Tuning a helical minibinder against a bacterial CRM domain

An arginine stands out on one helix of this target, a bacterial CRM domain-containing protein, offering a partner both a positive charge and a long stem to lean on. A leucine sits beside it, and acidic residues lie to either side.

Target sequence: MSTDPKHSAGLKGFQRTWLRGRAHPLKQVVQVGQGGVTDQVIEAVNAALLAHELIKVRLMRPDDKRGTANAVALRAGAELCGLVGHTAILYRAHPEKPKIVLPQKKEDATPD

Starting binder, 64 residues: DEELEELMEIVKEAMRAVNRLDYKAKKNGLDTPEVRRILNEIERRLTEIYERLQRILEERRRSQ

Folding the sequences together gives this model.
């Protein structure tokens, strides 16, 4: 039977927490305005994820900020690592040249 | 609700695969208008499935 956490099931809780910490000093690189989650927004998010793998997306006027954050993550094929205020933290490993190495054990995700 | 959450995770995995396919098609010069149109359609249909599953999950939580 397989208990290997590396299978492509989503991120583990400690990995999500670790990514949120790593995202703390980052600047927002994409904004979701009053037009909502448009194709143009998704194209920008995709480009940013290919460039950086871990990004912050600003939600300018979210009537439903968690719903908006979830929709962006879903359509971009990304993991939603957290929602801090009006900023969604998204992660997607580069398909060929991943740069961010996720912790595999909780002790490897030692907080700062 | 554990089964429903698993189905939603599977849809996310499918979306990640669509995004990877899109990336590789573009990189290899295979991103024709027809391929682009089909990938966009698949993305939209996966989004529809996810949203329906999400709504069902929300309804079950409200009725508890």

The structures, and every verdict on whether binding goes up or down, come from computation rather than measurement. At the outset, the binder's first helix crosses target L74, R75 and E79 and reaches the target loop H94 to E96, while its second helix also meets target L74 and R75. Mutations always refer to the binder, and the starting sequence is our first lead.

1. R16K+E43L changes both helices. Binder R16 lies against target G77 and pairs with target E79, while binder E43 forms a salt bridge with target R75. Engineered into the current lead, the mutations tighten predicted binding, and both are kept. K16 retains the arginine's contacts, L43 only grazes target R75, and the pose shifts, bringing binder N40 against target D39. Shedding a negative charge near that aspartate may help, though neither mutation is tested alone.

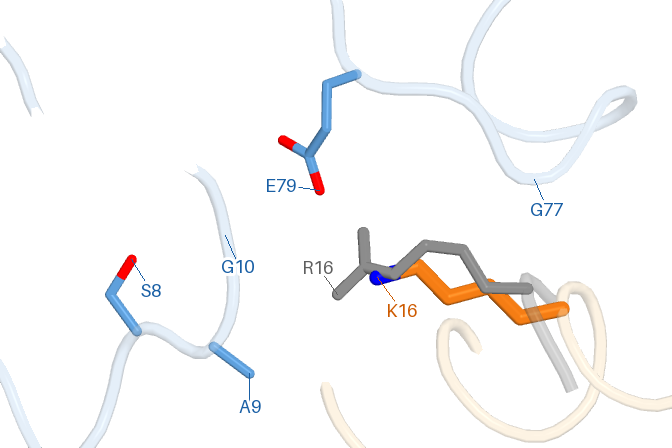
R16K near target G77 and E79, with the old side chain gray, the new one orange and target residues blue. Dashes in these pictures mark polar contacts in a single prediction; the text goes by what most predictions agree on, which may be fewer bonds.

2. N19Q+Y23F alters the first helix. Binder N19 hydrogen-bonds to the backbone of target R75 and touches target A76; binder Y23 nestles against target L50, H94, P95 and E96, hydrogen-bonding to the last. Predicted affinity turns out lower. Q19 makes the same contacts as the asparagine, and F23 keeps the ring packing but loses the hydrogen bond, so the missing hydroxyl is the likelier cause.

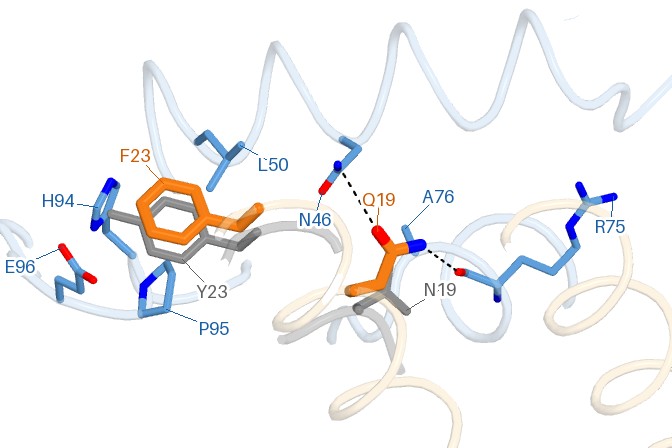
N19Q+Y23F beside target L50, R75, A76 and H94 to E96.

3. R36H+L43E replaces two second-helix residues with marginal contacts, R36 to target E43 and L43 to target R75. The pair probably impairs binding. H36 remains peripheral. Binder E43 regains its salt bridge with target R75 but sits near target D39, which loses its contacts with binder N40 and R44. Repulsion between the two acids may cost more than the restored bridge returns.

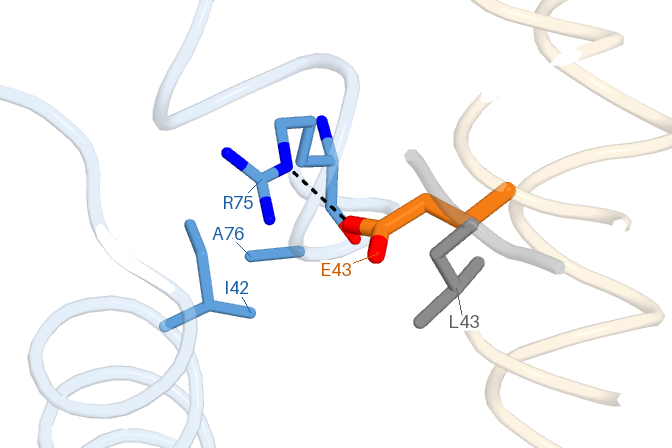
L43E with target I42, R75 and A76.

4. K24H+N40I changes binder K24, which pairs with target E96, and binder N40, which rests on target D39. Against the current lead, this design is at a disadvantage in predicted binding. H24 still touches the glutamate but forms no salt bridge, and I40 hardly reaches the aspartate. A mostly neutral histidine and a hydrocarbon side chain are plausibly poorer partners for these acids.

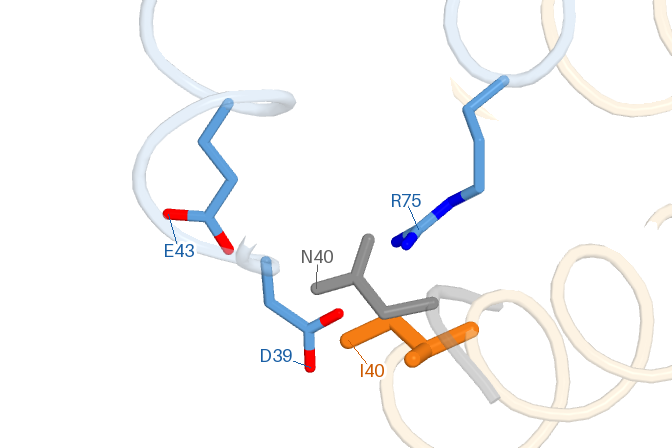
N40I with target D39, E43 and R75.

5. K24L+R44L puts a leucine on each helix. Binder K24 pairs with target E96, and binder R44 pairs with target D39 while lying near the positive charge of target R75. In the current lead, these mutations greatly loosen predicted binding. The binder can no longer be placed reliably, so there are no new contacts to read. Losing salt bridges at two separate parts of the site is a reasonable explanation.

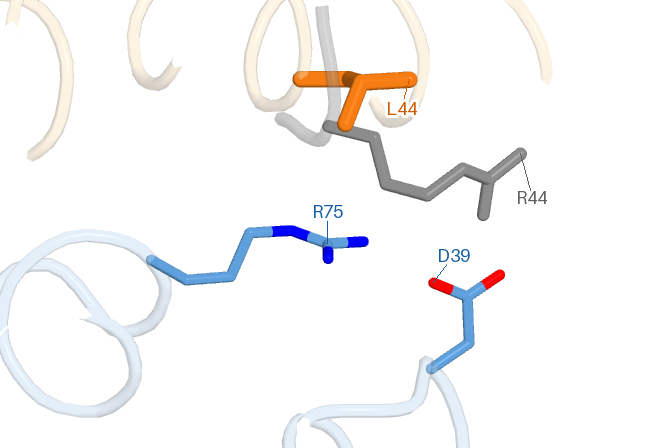
R44L with target D39 and R75.

6. L4I+N19R+Y23F involves binder L4, which has no consistent target contact, N19, which meets target R75 and A76, and Y23, on target L50 and the loop. Computed affinity comes out lower. I4 makes no steady contact either. R19 keeps the backbone hydrogen bond, pairs with target E43 and touches target N46, but also approaches target R92. That like charge, or F23's missing hydrogen bond to target E96, may outweigh the added contacts.

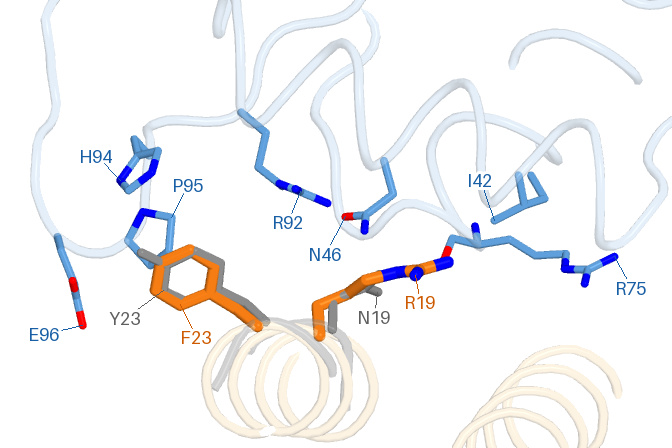
N19R+Y23F among target N46, R75, R92 and H94 to E96.

7. N19I+Y23N replaces the binder amide that bonds to the backbone of target R75 and the ring that covers target L50 and the loop. This probably impairs binding severely, and no trustworthy pose emerges. Isoleucine has no side-chain hydrogen-bond donor and asparagine offers far less surface than tyrosine, so both attachments are presumably compromised.

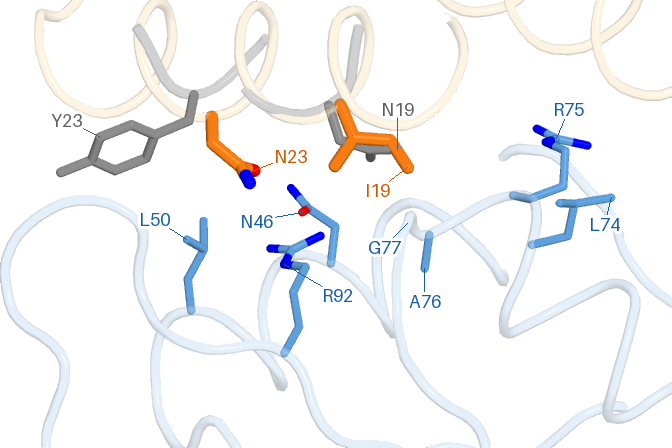
N19I+Y23N laid onto the earlier design's pose, near target N46, L50, R75 and A76.

8. K12A+K16H exchanges two first-helix lysines, K12 lying on target L74 and K16 touching target G77 and pairing with target E79. In predicted binding, the advantage goes to the current lead by a wide margin. The variant's placement is uncertain. Alanine is likely too short to cover the leucine, and histidine too weakly charged to hold the glutamate.

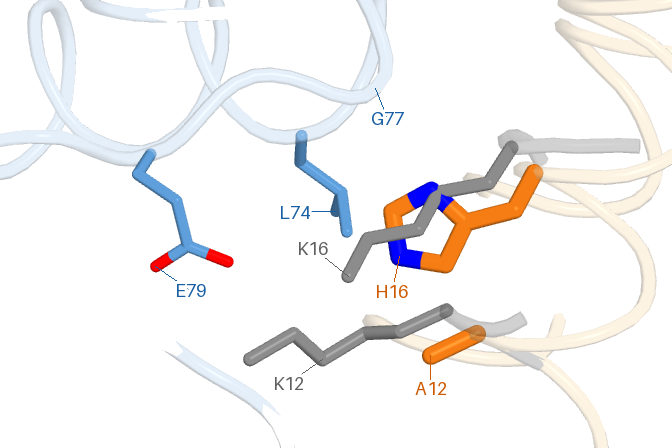
K12A+K16H superimposed on the earlier pose, with target L74, G77 and E79.

9. K16N+Y23L+R44D spans the site: binder K16 and R44 pair with target E79 and D39, respectively, and Y23 sits against the target loop. Built into the current lead, the three sharply weaken modelled binding, leaving no dependable pose. The design removes two positive charges and an aromatic ring, and would put an acid opposite target D39; any of these could contribute.

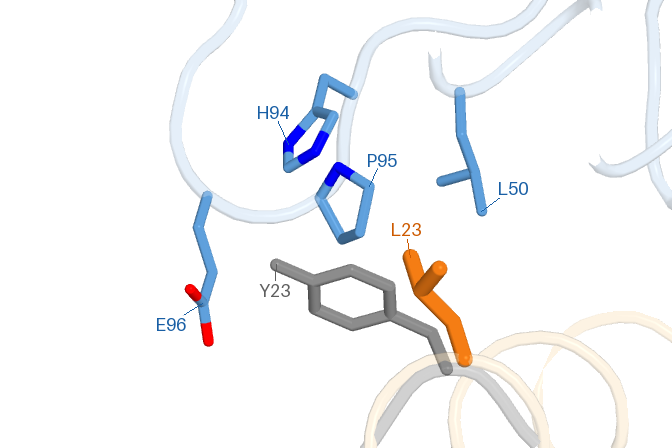
Y23L laid onto the earlier pose, with target L50, H94, P95 and E96.

10. K16E+K24P replaces the binder lysines that form salt bridges with target E79 and E96. Expected affinity turns out far lower, and the complex has no convincing arrangement. E16 would face an acid, and proline, besides lacking a charge, tends to break a helix. Both repulsion and distortion are plausible.

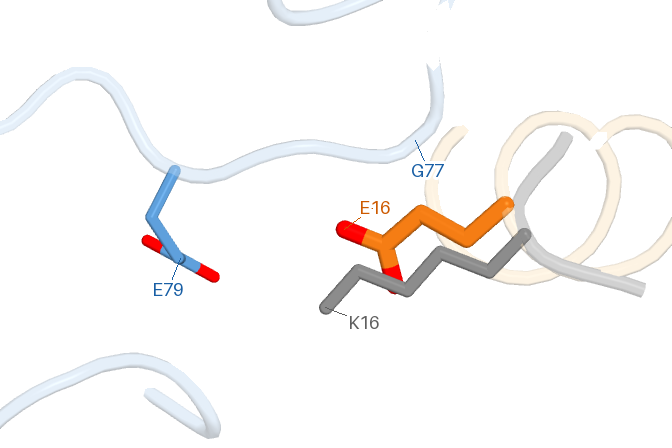
K16E overlaid on the earlier pose, beside target G77 and E79.

11. N19R+Y23F repeats design 6 without L4I, again changing the binder's contacts with target R75, A76 and the loop. It probably impairs binding. R19 once more pairs with target E43 close to target R92, F23 lacks the hydrogen bond to target E96, and binder T47 now touches target R75. The predicted loss evidently does not require L4I. Y23F is the common suspect in designs 2, 6 and 11, although it never appears alone.

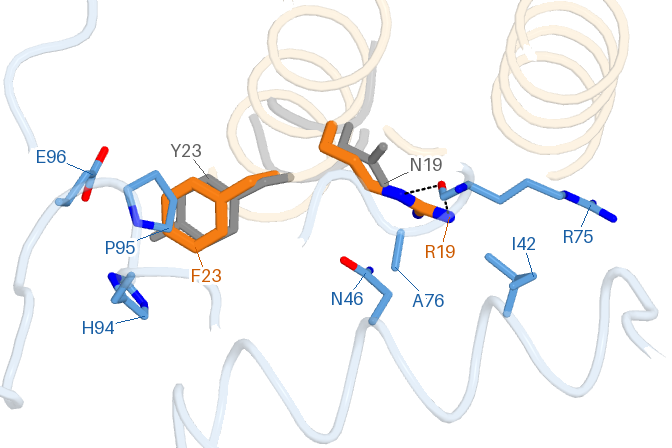
N19R+Y23F with target N46, R75, A76 and H94 to E96.

12. E2S+K27E+R44F changes binder E2, which touches target M1, along with K27 and R44, the salt-bridge partners of target E96 and D39. Compared with this design, the current lead has a large advantage in computed binding. No reliable pose is found. E27 would confront a glutamate and F44 cannot pair with an aspartate, which again suggests lost charge complementarity.

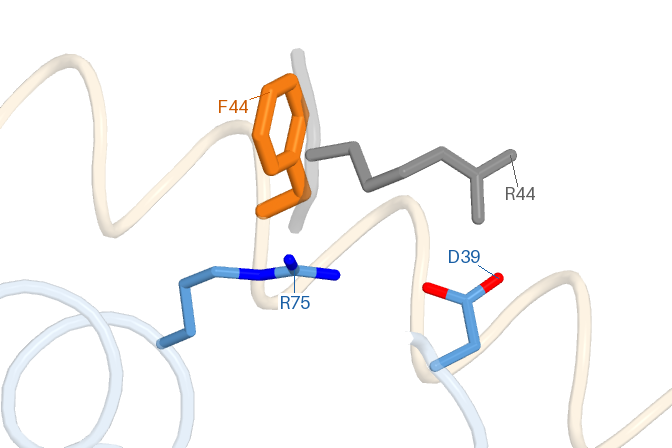
R44F with target D39 and R75.

13. K12F+N19E replaces binder K12, on target L74, and N19, on target R75 and A76. Introduced into the current lead, the mutations loosen predicted binding drastically, and the binder's position becomes unclear. A charged glutamate cannot donate a hydrogen bond to the target backbone and may be repelled by target E43. The rigid phenyl ring might also fit poorly where a flexible lysine lay.

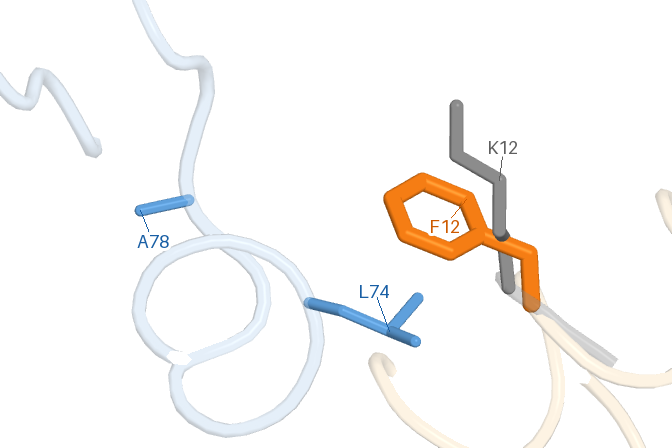
K12F laid onto the earlier pose, with target L74 and A78.

14. M15I+N19Q+R20Y alters the middle of the first helix. Binder M15 lies over target L74 and R75, N19 meets target R75 and A76, and R20 has no stable contact in the current lead. Predicted affinity turns out much higher, and all three are carried forward. I15 and Q19 keep their predecessors' contacts, Y20 settles against target P95, and binder R44 now leans on target R75. Aromatic rings stack well on proline, making Y20 an attractive explanation, but its share cannot be separated from the others.

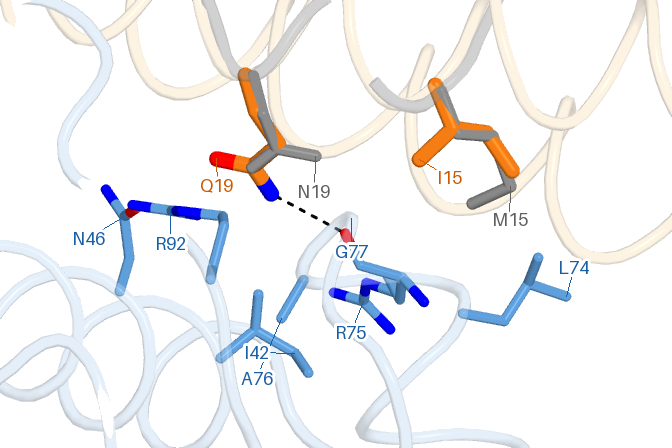
M15I+N19Q with target N46, L74, R75 and A76.

15. Q19L+Y23K replaces the binder glutamine bonded to the backbone of target R75 and the tyrosine on target L50 and the loop. It probably does great harm to binding, and the model gives no credible placement. As in design 7, an amide and a ring go together. Any attraction between K23 and target E96 seems unable to compensate.

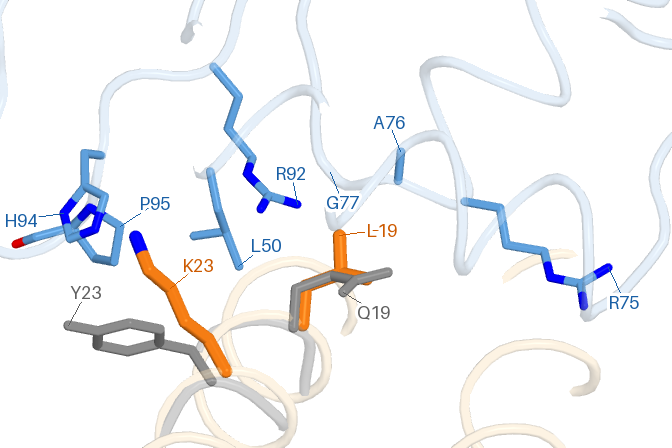
Q19L+Y23K superimposed on the earlier pose, near target L50, R75, H94 and P95.

16. A25V+E51Q changes first-helix A25, which has no steady target contact, and second-helix E51, which brushes target A71 and L74. Against the current lead, the advantage in predicted binding goes to the variant, and both mutations are kept. V25 stays off the interface and Q51 only grazes target A71. Elsewhere, binder K12 picks up contact with target L74, and Q19 replaces binder D22 as the hydrogen-bond partner of target N46. The mutated residues' own contacts do not explain the gain, which may be indirect.

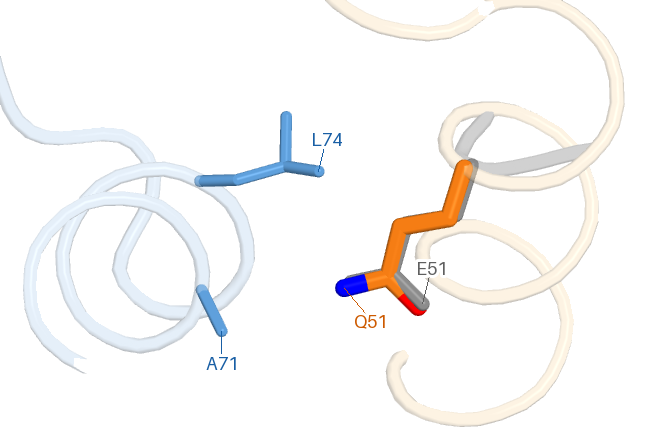
E51Q with target A71 and L74.

Design 16 is the best overall, with much stronger predicted binding than the start and a confidently modelled interface. It carries M15I+R16K+N19Q+R20Y+A25V+E43L+E51Q.

Final binder sequence: DEELEELMEIVKEAIKAVQYLDYKVKKNGLDTPEVRRILNEILRRLTEIYQRLQRILEERRRSQ

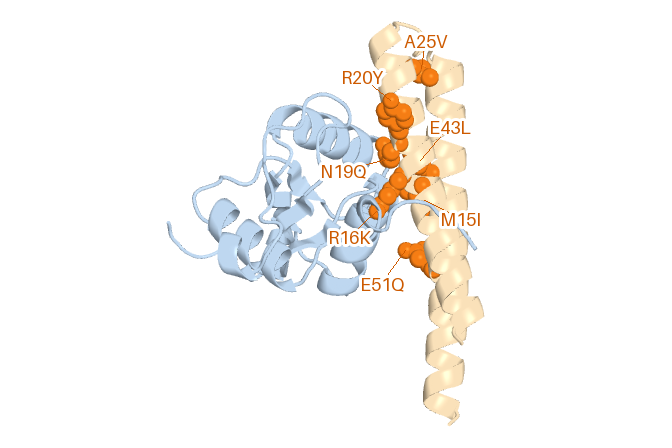
The whole final complex, target pale blue and binder pale orange, with side chains that differ from the start as orange spheres.

Because the mutations come in groups, preferences at single positions remain inferences. The predictions favor nonpolar cover for target L74, supplied by binder I15, T47, Y50 and the stem of K12. At the target loop they favor aromatic rings: binder Y20 on target P95, and binder Y23 across target L50 and H94 to E96, with its hydroxyl available for hydrogen bonding. Between these patches, binder position 19 does best as a neutral amide that bonds to the backbone of target R75; the final glutamine also reaches target N46.

Around that core, the predictions favor positive side chains opposite the target's acids: binder K16 for target E79, binder K24 and K27 for target E96, binder R44 for target D39, and binder R36 for target E43, supported by the binder's polar N40. They disfavor neutralizing or reversing those charges, replacing binder Y23, putting a charged or purely hydrophobic residue at binder position 19, and introducing proline into the first helix. They also favor leucine over glutamate at binder position 43, where a salt bridge to target R75 comes with an acidic neighbor, target D39.